The target was an SCP2 domain-containing protein from Rhabditida.

Target sequence: MGALKSDVVFSEIKERIAEEKDLVKKVASSFRISVTGEDGTVKKWTIDTKSQPPYVGHDERSVEVEINIKDSDFMNIAAGKLKPDQAFMQGKMKLKGNIAKAMKLKTLLDPKMLKAKI

Starting binder sequence: SEELIRELRELEEILAEKMPEEARGQFHIYFKRYLEYVRDNPPEKYFTEETPLSFVKLAISVLKDEGIKFTEQQVRDIVQEAINFYKKWKKEQQ

The two are predicted to dock like this:
């Protein structure tokens, strides 16, 4: 009951923002992503590409964008099966904060970029 | 606010009239998501010139991905209405 499928994606994002300075500059935003598992368990992730060093973890710091999404929907975005803008329009991704900054999540979850690290 | 939501419902109807007819039903569904966003994001902090325009551009993009064809004139007219709305709203807040 503790592990979500999305955990591996956040781990990959953490590695990418530690290694890719251009990705950090391109995103230049801070997010709280609350992922809900099938059993209703909510796991909150902070992604801060504005801090030095960049951060991925569970610290509850102030962020620019808050995102609420199901674990399965998040995994579909990470796999390239669902675009973030489609998820927003379909009500699968709930947003607080700037819409344009929220869409920068697609840069962090770009399947081509994730595949390139394999 | 109630006032912004009421004015956005007016914008919704104006935008729907400029949409391809086959997109109108789905556009109203998407606009409902935008109204939910606006309610969650207080206008004094988050409602800016970019917000209506950003939504409209996003909605057009998603509808195109779903197979809707827009003419260049339709896109320009829809974008201009979003810009006009913000200018009107801004004047009313003075």
């Amino acid at each position: 009951m503790g592990a979500l499928k999305s955990d591996v994606v956040f781990s990959e994002i953490k590695e990418r923002i530690a290694e890719e300075k251009d990705l950090v500059k391109k995103v230049a935003s801070s997010f709280r992503i609350s992922v809900t598992g099938e059993d209703g368990t909510v796991k909150k992730w902070t992604i801060d590409t504005k801090s030095q060093p960049p951060y991925v973890g569970h610290d509850e710091r102030s962020v620019e964008v808050e995102i609420n999404i199901k674990d399965s929907d998040f995994m579909n975005i990470a796999a390239g099966k669902l675009k973030p803008d489609q998820a927003f329009m379909q009500g699968k991704m709930k947003l607080k904060g700037n819409i344009a900054k929220a869409m920068k999540l697609k840069t962090l979850l770009d399947p081509k970029m994730l595949k390139a690290k394999i | 606010s109630e006032e912004l939501i009421r004015e956005l419902r007016e914008l919704e109807e104006i935008l729907a009239e400029k949409m391809p007819e086959e997109a109108r039903g789905q556009f109203h569904i998407y606009f409902k998501r935008y109204l939910e966003y606006v309610r969650d994001n207080p206008p004094e902090k988050y409602f800016t010139e970019e917000t209506p325009l950003s939504f409209v551009k996003l909605a057009i993009s998603v509808l195109k991905d779903e197979g809707i064809k827009f003419t260049e004139q339709q896109v320009r007219d829809i974008v201009q209405e979003a810009i006009n709305f913000y200018k009107k709203w801004k004047k009313e807040q003075q």

All structures and binding effects were predicted computationally rather than measured.

## Design 1: Y37I

Tyr37, in binder helix 2, lay against target Phe88 and Ile99 and hydrogen-bonded to the Gly97 backbone. Introducing Y37I was predicted to lower binding, so the starting sequence remained the parent, the best design so far. Isoleucine kept the nonpolar contacts and added target Leu95, but apparently could not make up for the lost hydrogen bond.

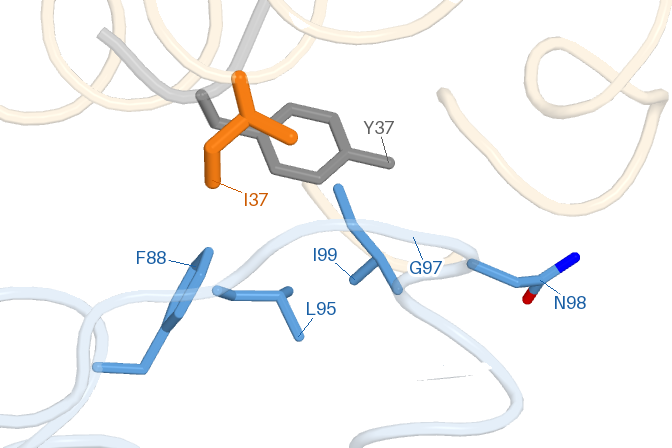
Y37I near target Phe88, Leu95, Gly97 and Ile99, with the old side chain gray, the new one orange and target residues blue. Here and below, any dashes link polar atoms that lie close in one sampled model; the description keeps to bonds found in a majority of the models.

## Design 2: Y34W/E36N

In helix 2, binder Tyr34 grazed target Ile99, while binder Glu36 had no lasting contact. Following Y34W/E36N, the modelled complex was less stable, and the pair was dropped. Trp34 reached target Phe88 and binder Arg33 engaged target Gln90, gains that left the decline unexplained.

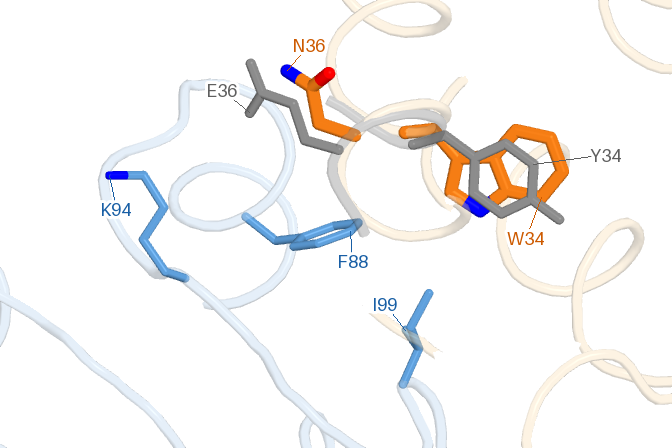
Y34W/E36N with target Phe88, Lys94 and Ile99.

## Design 3: F55M/L58E/A59K

In binder helix 3, Phe55 rested on target Met89, Ala59 brushed it, and Leu58 met target Asp85 and Met103. For predicted binding, F55M/L58E/A59K was highly detrimental, and the parent was kept. No reliable binding arrangement emerged. Glu58 may have repelled target Asp85, although its effect was not isolated.

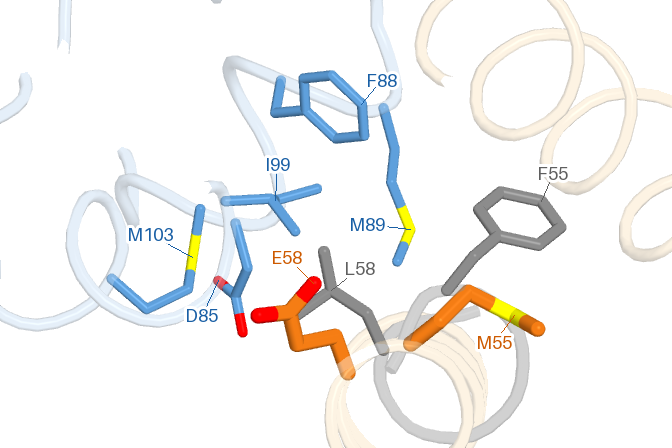
L58E and F55M with target Asp85, Met89 and Met103.

## Design 4: Y37Q

Y37Q put a flexible amide in place of the ring that contacted target Phe88, Gly97 and Ile99. It lowered computed binding and was discarded. Glutamine touched target Phe88 and hydrogen-bonded to the Leu95 backbone, but lost Gly97 and Ile99, suggesting that a bond elsewhere was no substitute.

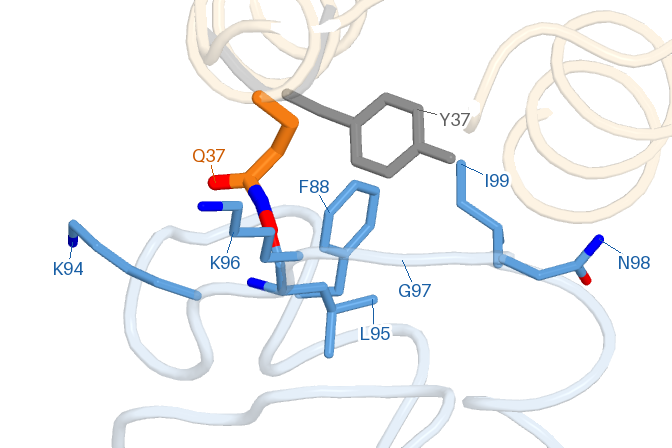
Y37Q with target Phe88, Leu95, Gly97 and Ile99.

## Design 5: Y37W/A59W/V62I

This design enlarged binder Tyr37, beside target Phe88 and Ile99; Ala59, near target Met89; and Val62, against target Asp85, Gln86 and Met89. Following these mutations, the predicted complex was far less stable, and the parent stood. Trp37 lacked the bond to target Gly97, Trp59 met target Met89, and Ile62 lost target Gln86. Extra bulk apparently did not compensate for the missing interactions.

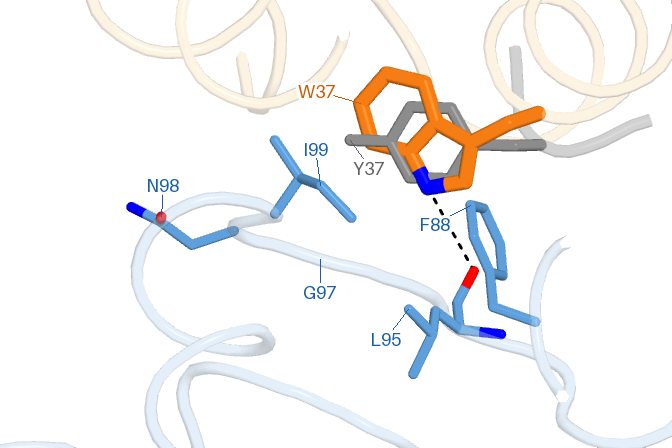
Y37W with target Phe88, Gly97 and Ile99.

## Design 6: E36D/S54T

Neither Glu36 in binder helix 2 nor Ser54 in helix 3 touched the target consistently. For predicted binding, E36D/S54T was beneficial, and this design became the parent. Asp36 remained uninvolved, whereas Thr54 settled against target Ile99. Threonine's extra methyl group plausibly suited that nonpolar neighbor, though neither mutation was tested alone.

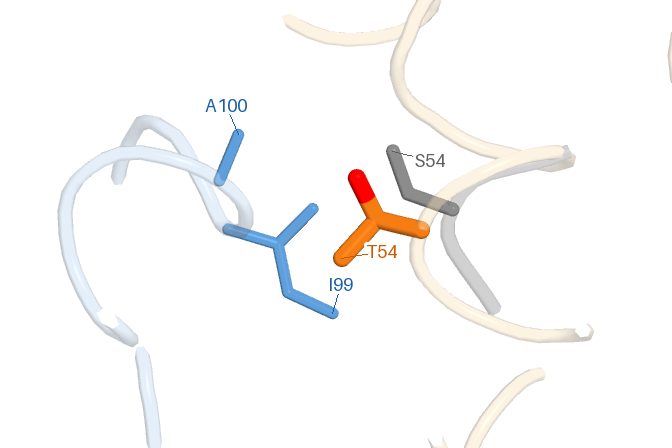
S54T with target Ile99 and Ala100.

## Design 7: Y37V/S61Y/V62Y

In the new parent, Tyr37 also touched target Leu95, Ser61 hydrogen-bonded to target Asp85, and Val62 covered target Asp85, Gln86 and Met89. Introducing Y37V/S61Y/V62Y sharply lowered predicted binding, and the set was rejected. The binder could not be placed with confidence. Removing a ring from helix 2 while adding rings to helix 3 may have spoiled the fit.

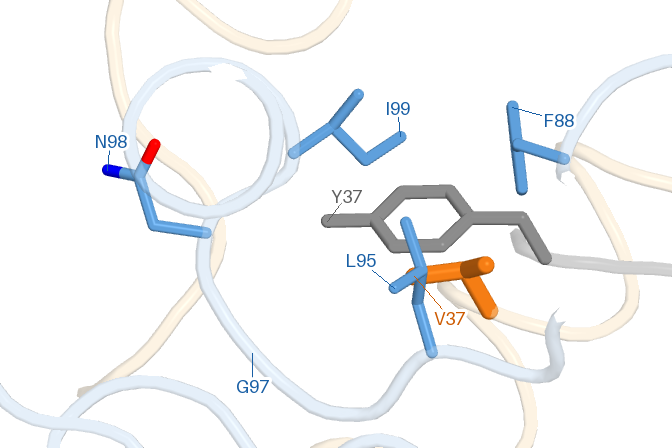
Y37V with target Phe88, Leu95, Gly97 and Ile99.

## Design 8: R33D

Arg33, in binder helix 2, lay against target Met89. Following R33D, the modelled complex was less stable, leaving the parent unchanged. The binder sat differently, with Asp33 against target Asn98, so the short, negative side chain perhaps disfavored the original arrangement.

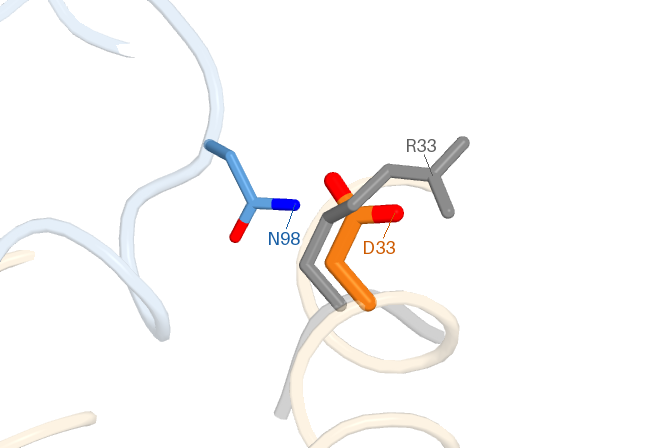
R33D with target Asn98, the old binder superimposed on the new pose.

## Design 9: R33N

R33N replaced the same arginine beside target Met89 with a short, neutral amide. It was beneficial for computed binding and was carried forward. Asn33 hydrogen-bonded to the target's Met89 backbone and touched Gly91. Binder Ala59 also closed on target Met89, while binder Leu58 left target Asp85. Unlike the similarly sized aspartate, asparagine can donate a hydrogen bond, which may explain their opposite effects.

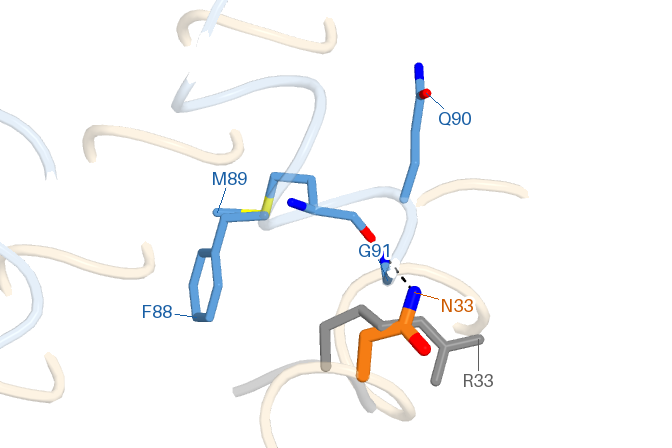
R33N with target Met89, Gln90 and Gly91.

## Design 10: K45E/P52L/L58A

Binder Lys45, in a loop, and Pro52, in helix 3, had no persistent target contacts, while Leu58 touched target Met89 and Met103. Introducing K45E/P52L/L58A raised predicted binding, and this design became the parent.

Ala58 only skimmed target Asp85 and Met89, and binder Glu45 and Leu52 stayed out of contact. Elsewhere in the binder, Tyr37 gained a hydrogen bond to the target's Ile99 backbone, Tyr46 reached target Asn98, and Glu50 met target Ala100, although Asn33 lost target Gly91. A smaller residue at 58 may have let the binder seat better, but the accompanying mutations could also have contributed.

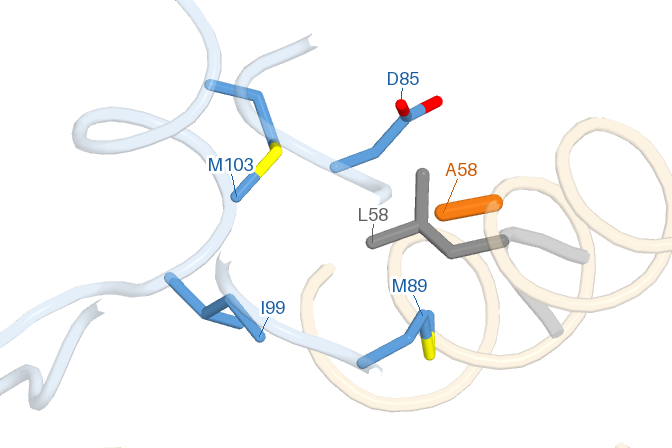
L58A with target Asp85, Met89 and Met103.

## Design 11: N33T/Y37V

Binder Asn33 bonded to the target's Met89 backbone, while Tyr37 contacted target Phe88, Leu95, Gly97 and Ile99. Following N33T/Y37V, the computed complex was much less stable, and neither mutation was kept. Thr33 preserved its backbone bond, but Val37 retained only target Phe88, and binder Asn41 lost its bond to target Leu95. Given the earlier single mutations at 37, losing tyrosine probably contributed.

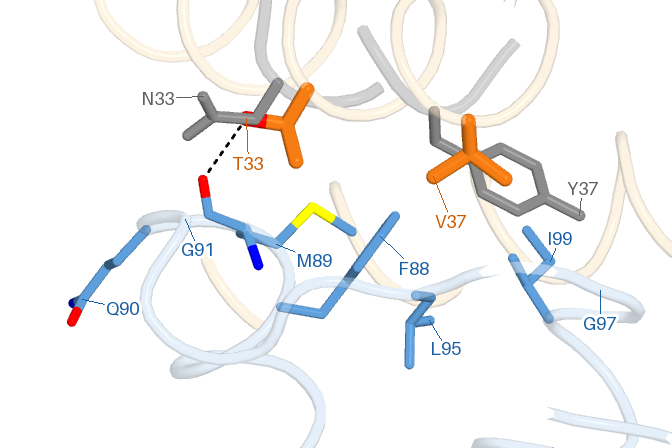
N33T/Y37V with target Phe88, Met89, Leu95 and Ile99.

## Design 12: Y30L/A58K/V62N

Tyr30, in binder helix 2, rested on target Met89. Binder Ala58 and Val62 faced target Asp85 and Met89, with the valine also reaching Gln86. For predicted binding, Y30L/A58K/V62N was strongly detrimental and was set aside. Leu30 still met target Met89, and Lys58 formed a salt bridge with target Asp85. However, Asn62 kept only target Met89, and binder Tyr37, Thr54 and Ala59 lost interactions, which likely outweighed the new charge pair.

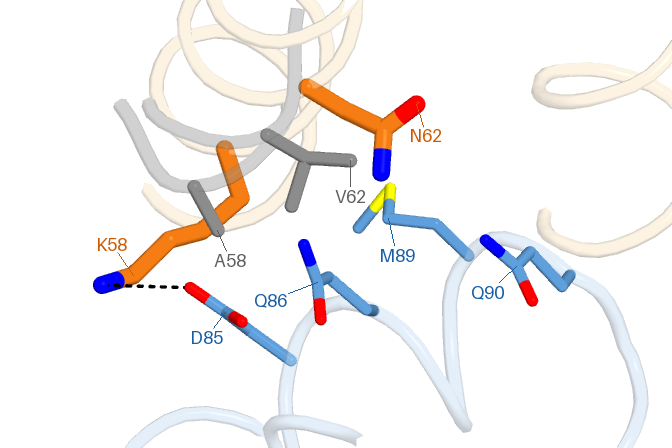
V62N and A58K with target Asp85, Gln86 and Met89.

## Design 13: Y37L

Binder Tyr37 combined nonpolar packing with hydrogen bonds to the target backbone at Gly97 and Ile99. Introducing Y37L lowered modelled binding, so tyrosine stayed. Leucine contacted target Phe88, Leu95, Lys96 and Ile99, but those bonds vanished, as did the one from binder Asn41 to target Leu95. Hydrophobic contact alone again seemed insufficient.

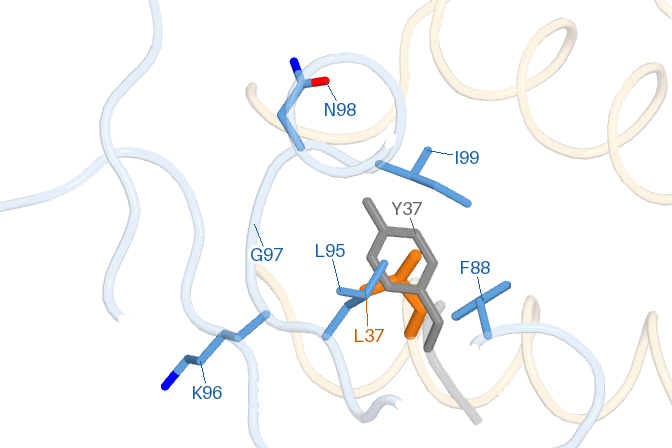
Y37L with target Phe88, Leu95, Lys96 and Ile99.

## Design 14: Y30T/Y46I/V62N

In the parent, Tyr30 touched target Met89, loop residue Tyr46 covered target Gly97 and Asn98, and Val62 met target Asp85, Gln86 and Met89. Following Y30T/Y46I/V62N, the predicted complex was far less stable, and the design was abandoned. Thr30 and Asn62 touched only target Met89, which binder Ala59 no longer reached, and Ile46 lost target Asn98. Thinner packing across both patches was a plausible cause.

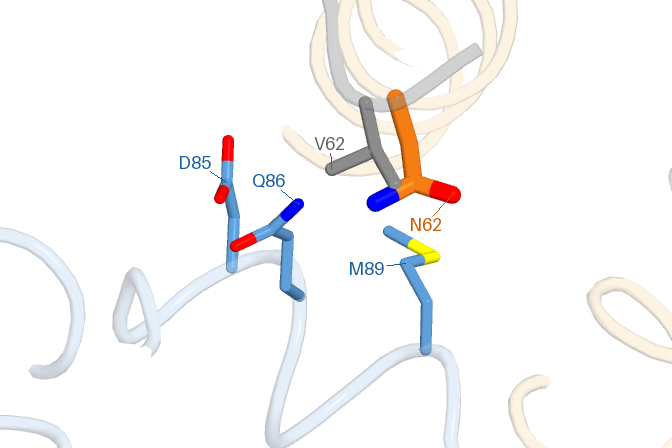
V62N with target Asp85, Gln86 and Met89.

## Design 15: Y34L/A59H/V62I

Binder Tyr34 lightly touched target Phe88, Ala59 met target Met89, and Val62 spanned target Asp85, Gln86 and Met89. For computed binding, Y34L/A59H/V62I was severely detrimental and was not retained. Leu34 made no regular contact, His59 stayed on target Met89, Ile62 lost target Asp85, and binder Thr54 left target Ala100. As in design 5, larger residues at 59 and 62 may have disturbed the seating of helix 3.

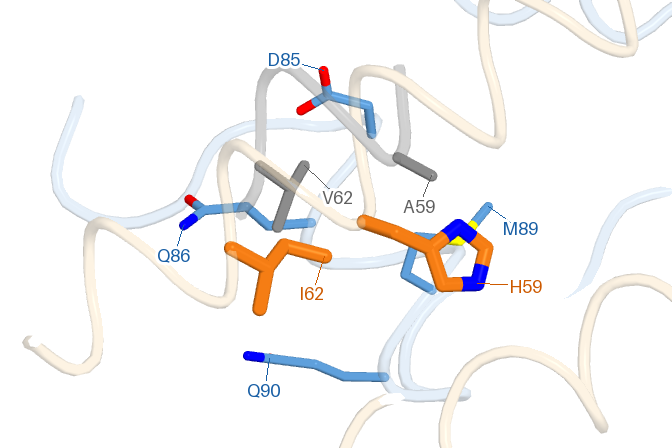
V62I and A59H with target Asp85, Gln86 and Met89.

## Design 16: Y46L/A59E/S61Q

Binder Tyr46 lay over target Gly97 and Asn98, Ala59 touched target Met89, and Ser61 grazed target Asp85. Introducing Y46L/A59E/S61Q was predicted to lower binding, and the parent was kept. Leu46 and Glu59 retained their partners, while Gln61 had none. The contacts explained little, though a charge beside the target's nonpolar Met89 may have been costly.

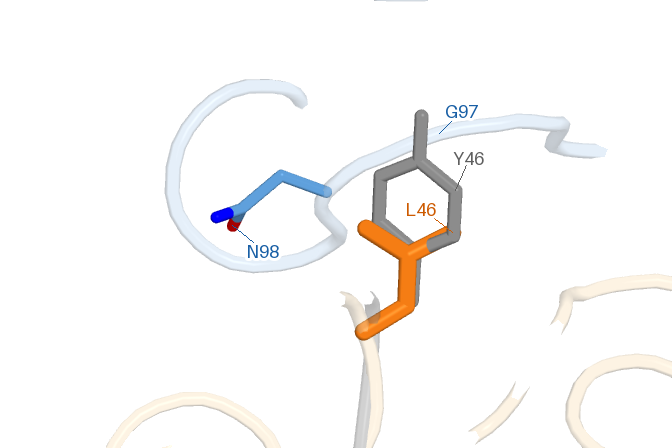
Y46L with target Gly97 and Asn98.

## What the predictions favored

Design 10 was the best overall. Carrying R33N/E36D/K45E/P52L/S54T/L58A, it had a confidently modelled interface and far better predicted binding than the start.

Final sequence: SEELIRELRELEEILAEKMPEEARGQFHIYFKNYLDYVRDNPPEEYFTEETLLTFVKAAISVLKDEGIKFTEQQVRDIVQEAINFYKKWKKEQQ

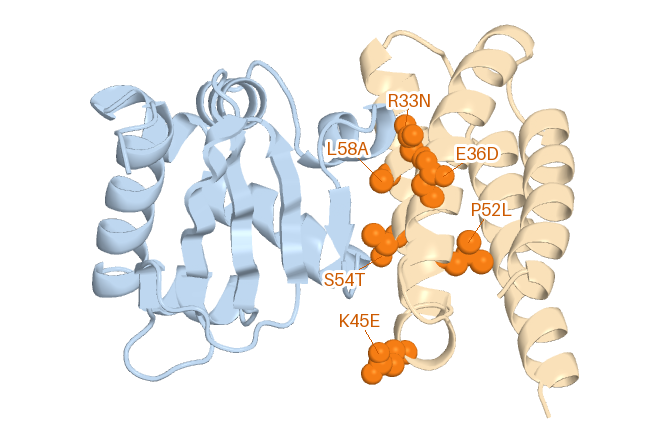
The final complex, with the target pale blue, the binder pale orange and side chains differing from the start as orange spheres.

The predictions most consistently favored tyrosine at binder position 37, supplying a ring against target Phe88, Leu95 and Ile99 and a hydroxyl for the nearby backbone. Neutral amides at binder positions 33 and 41 added further backbone bonds, and binder Tyr46 covered the target's Gly97 and Asn98.

Target Met89 was surrounded by the binder's aromatic Tyr30 and Phe55 and compact Ala59 and Val62. Binder Glu50, Thr51 and Thr54 covered the target's Ile99 and Ala100 patch, while binder Asp65 paired with target Lys83.

The predictions disfavored every tested replacement of binder Tyr37, as well as aspartate at 33. Designs with a charge at 58, or larger or more polar residues at 59 and 62, also fared worse, although that evidence came only from combined mutations. Overall, the models favored compact side chains at those helix 3 positions, together with well-placed hydrogen bonds to the target's exposed backbone.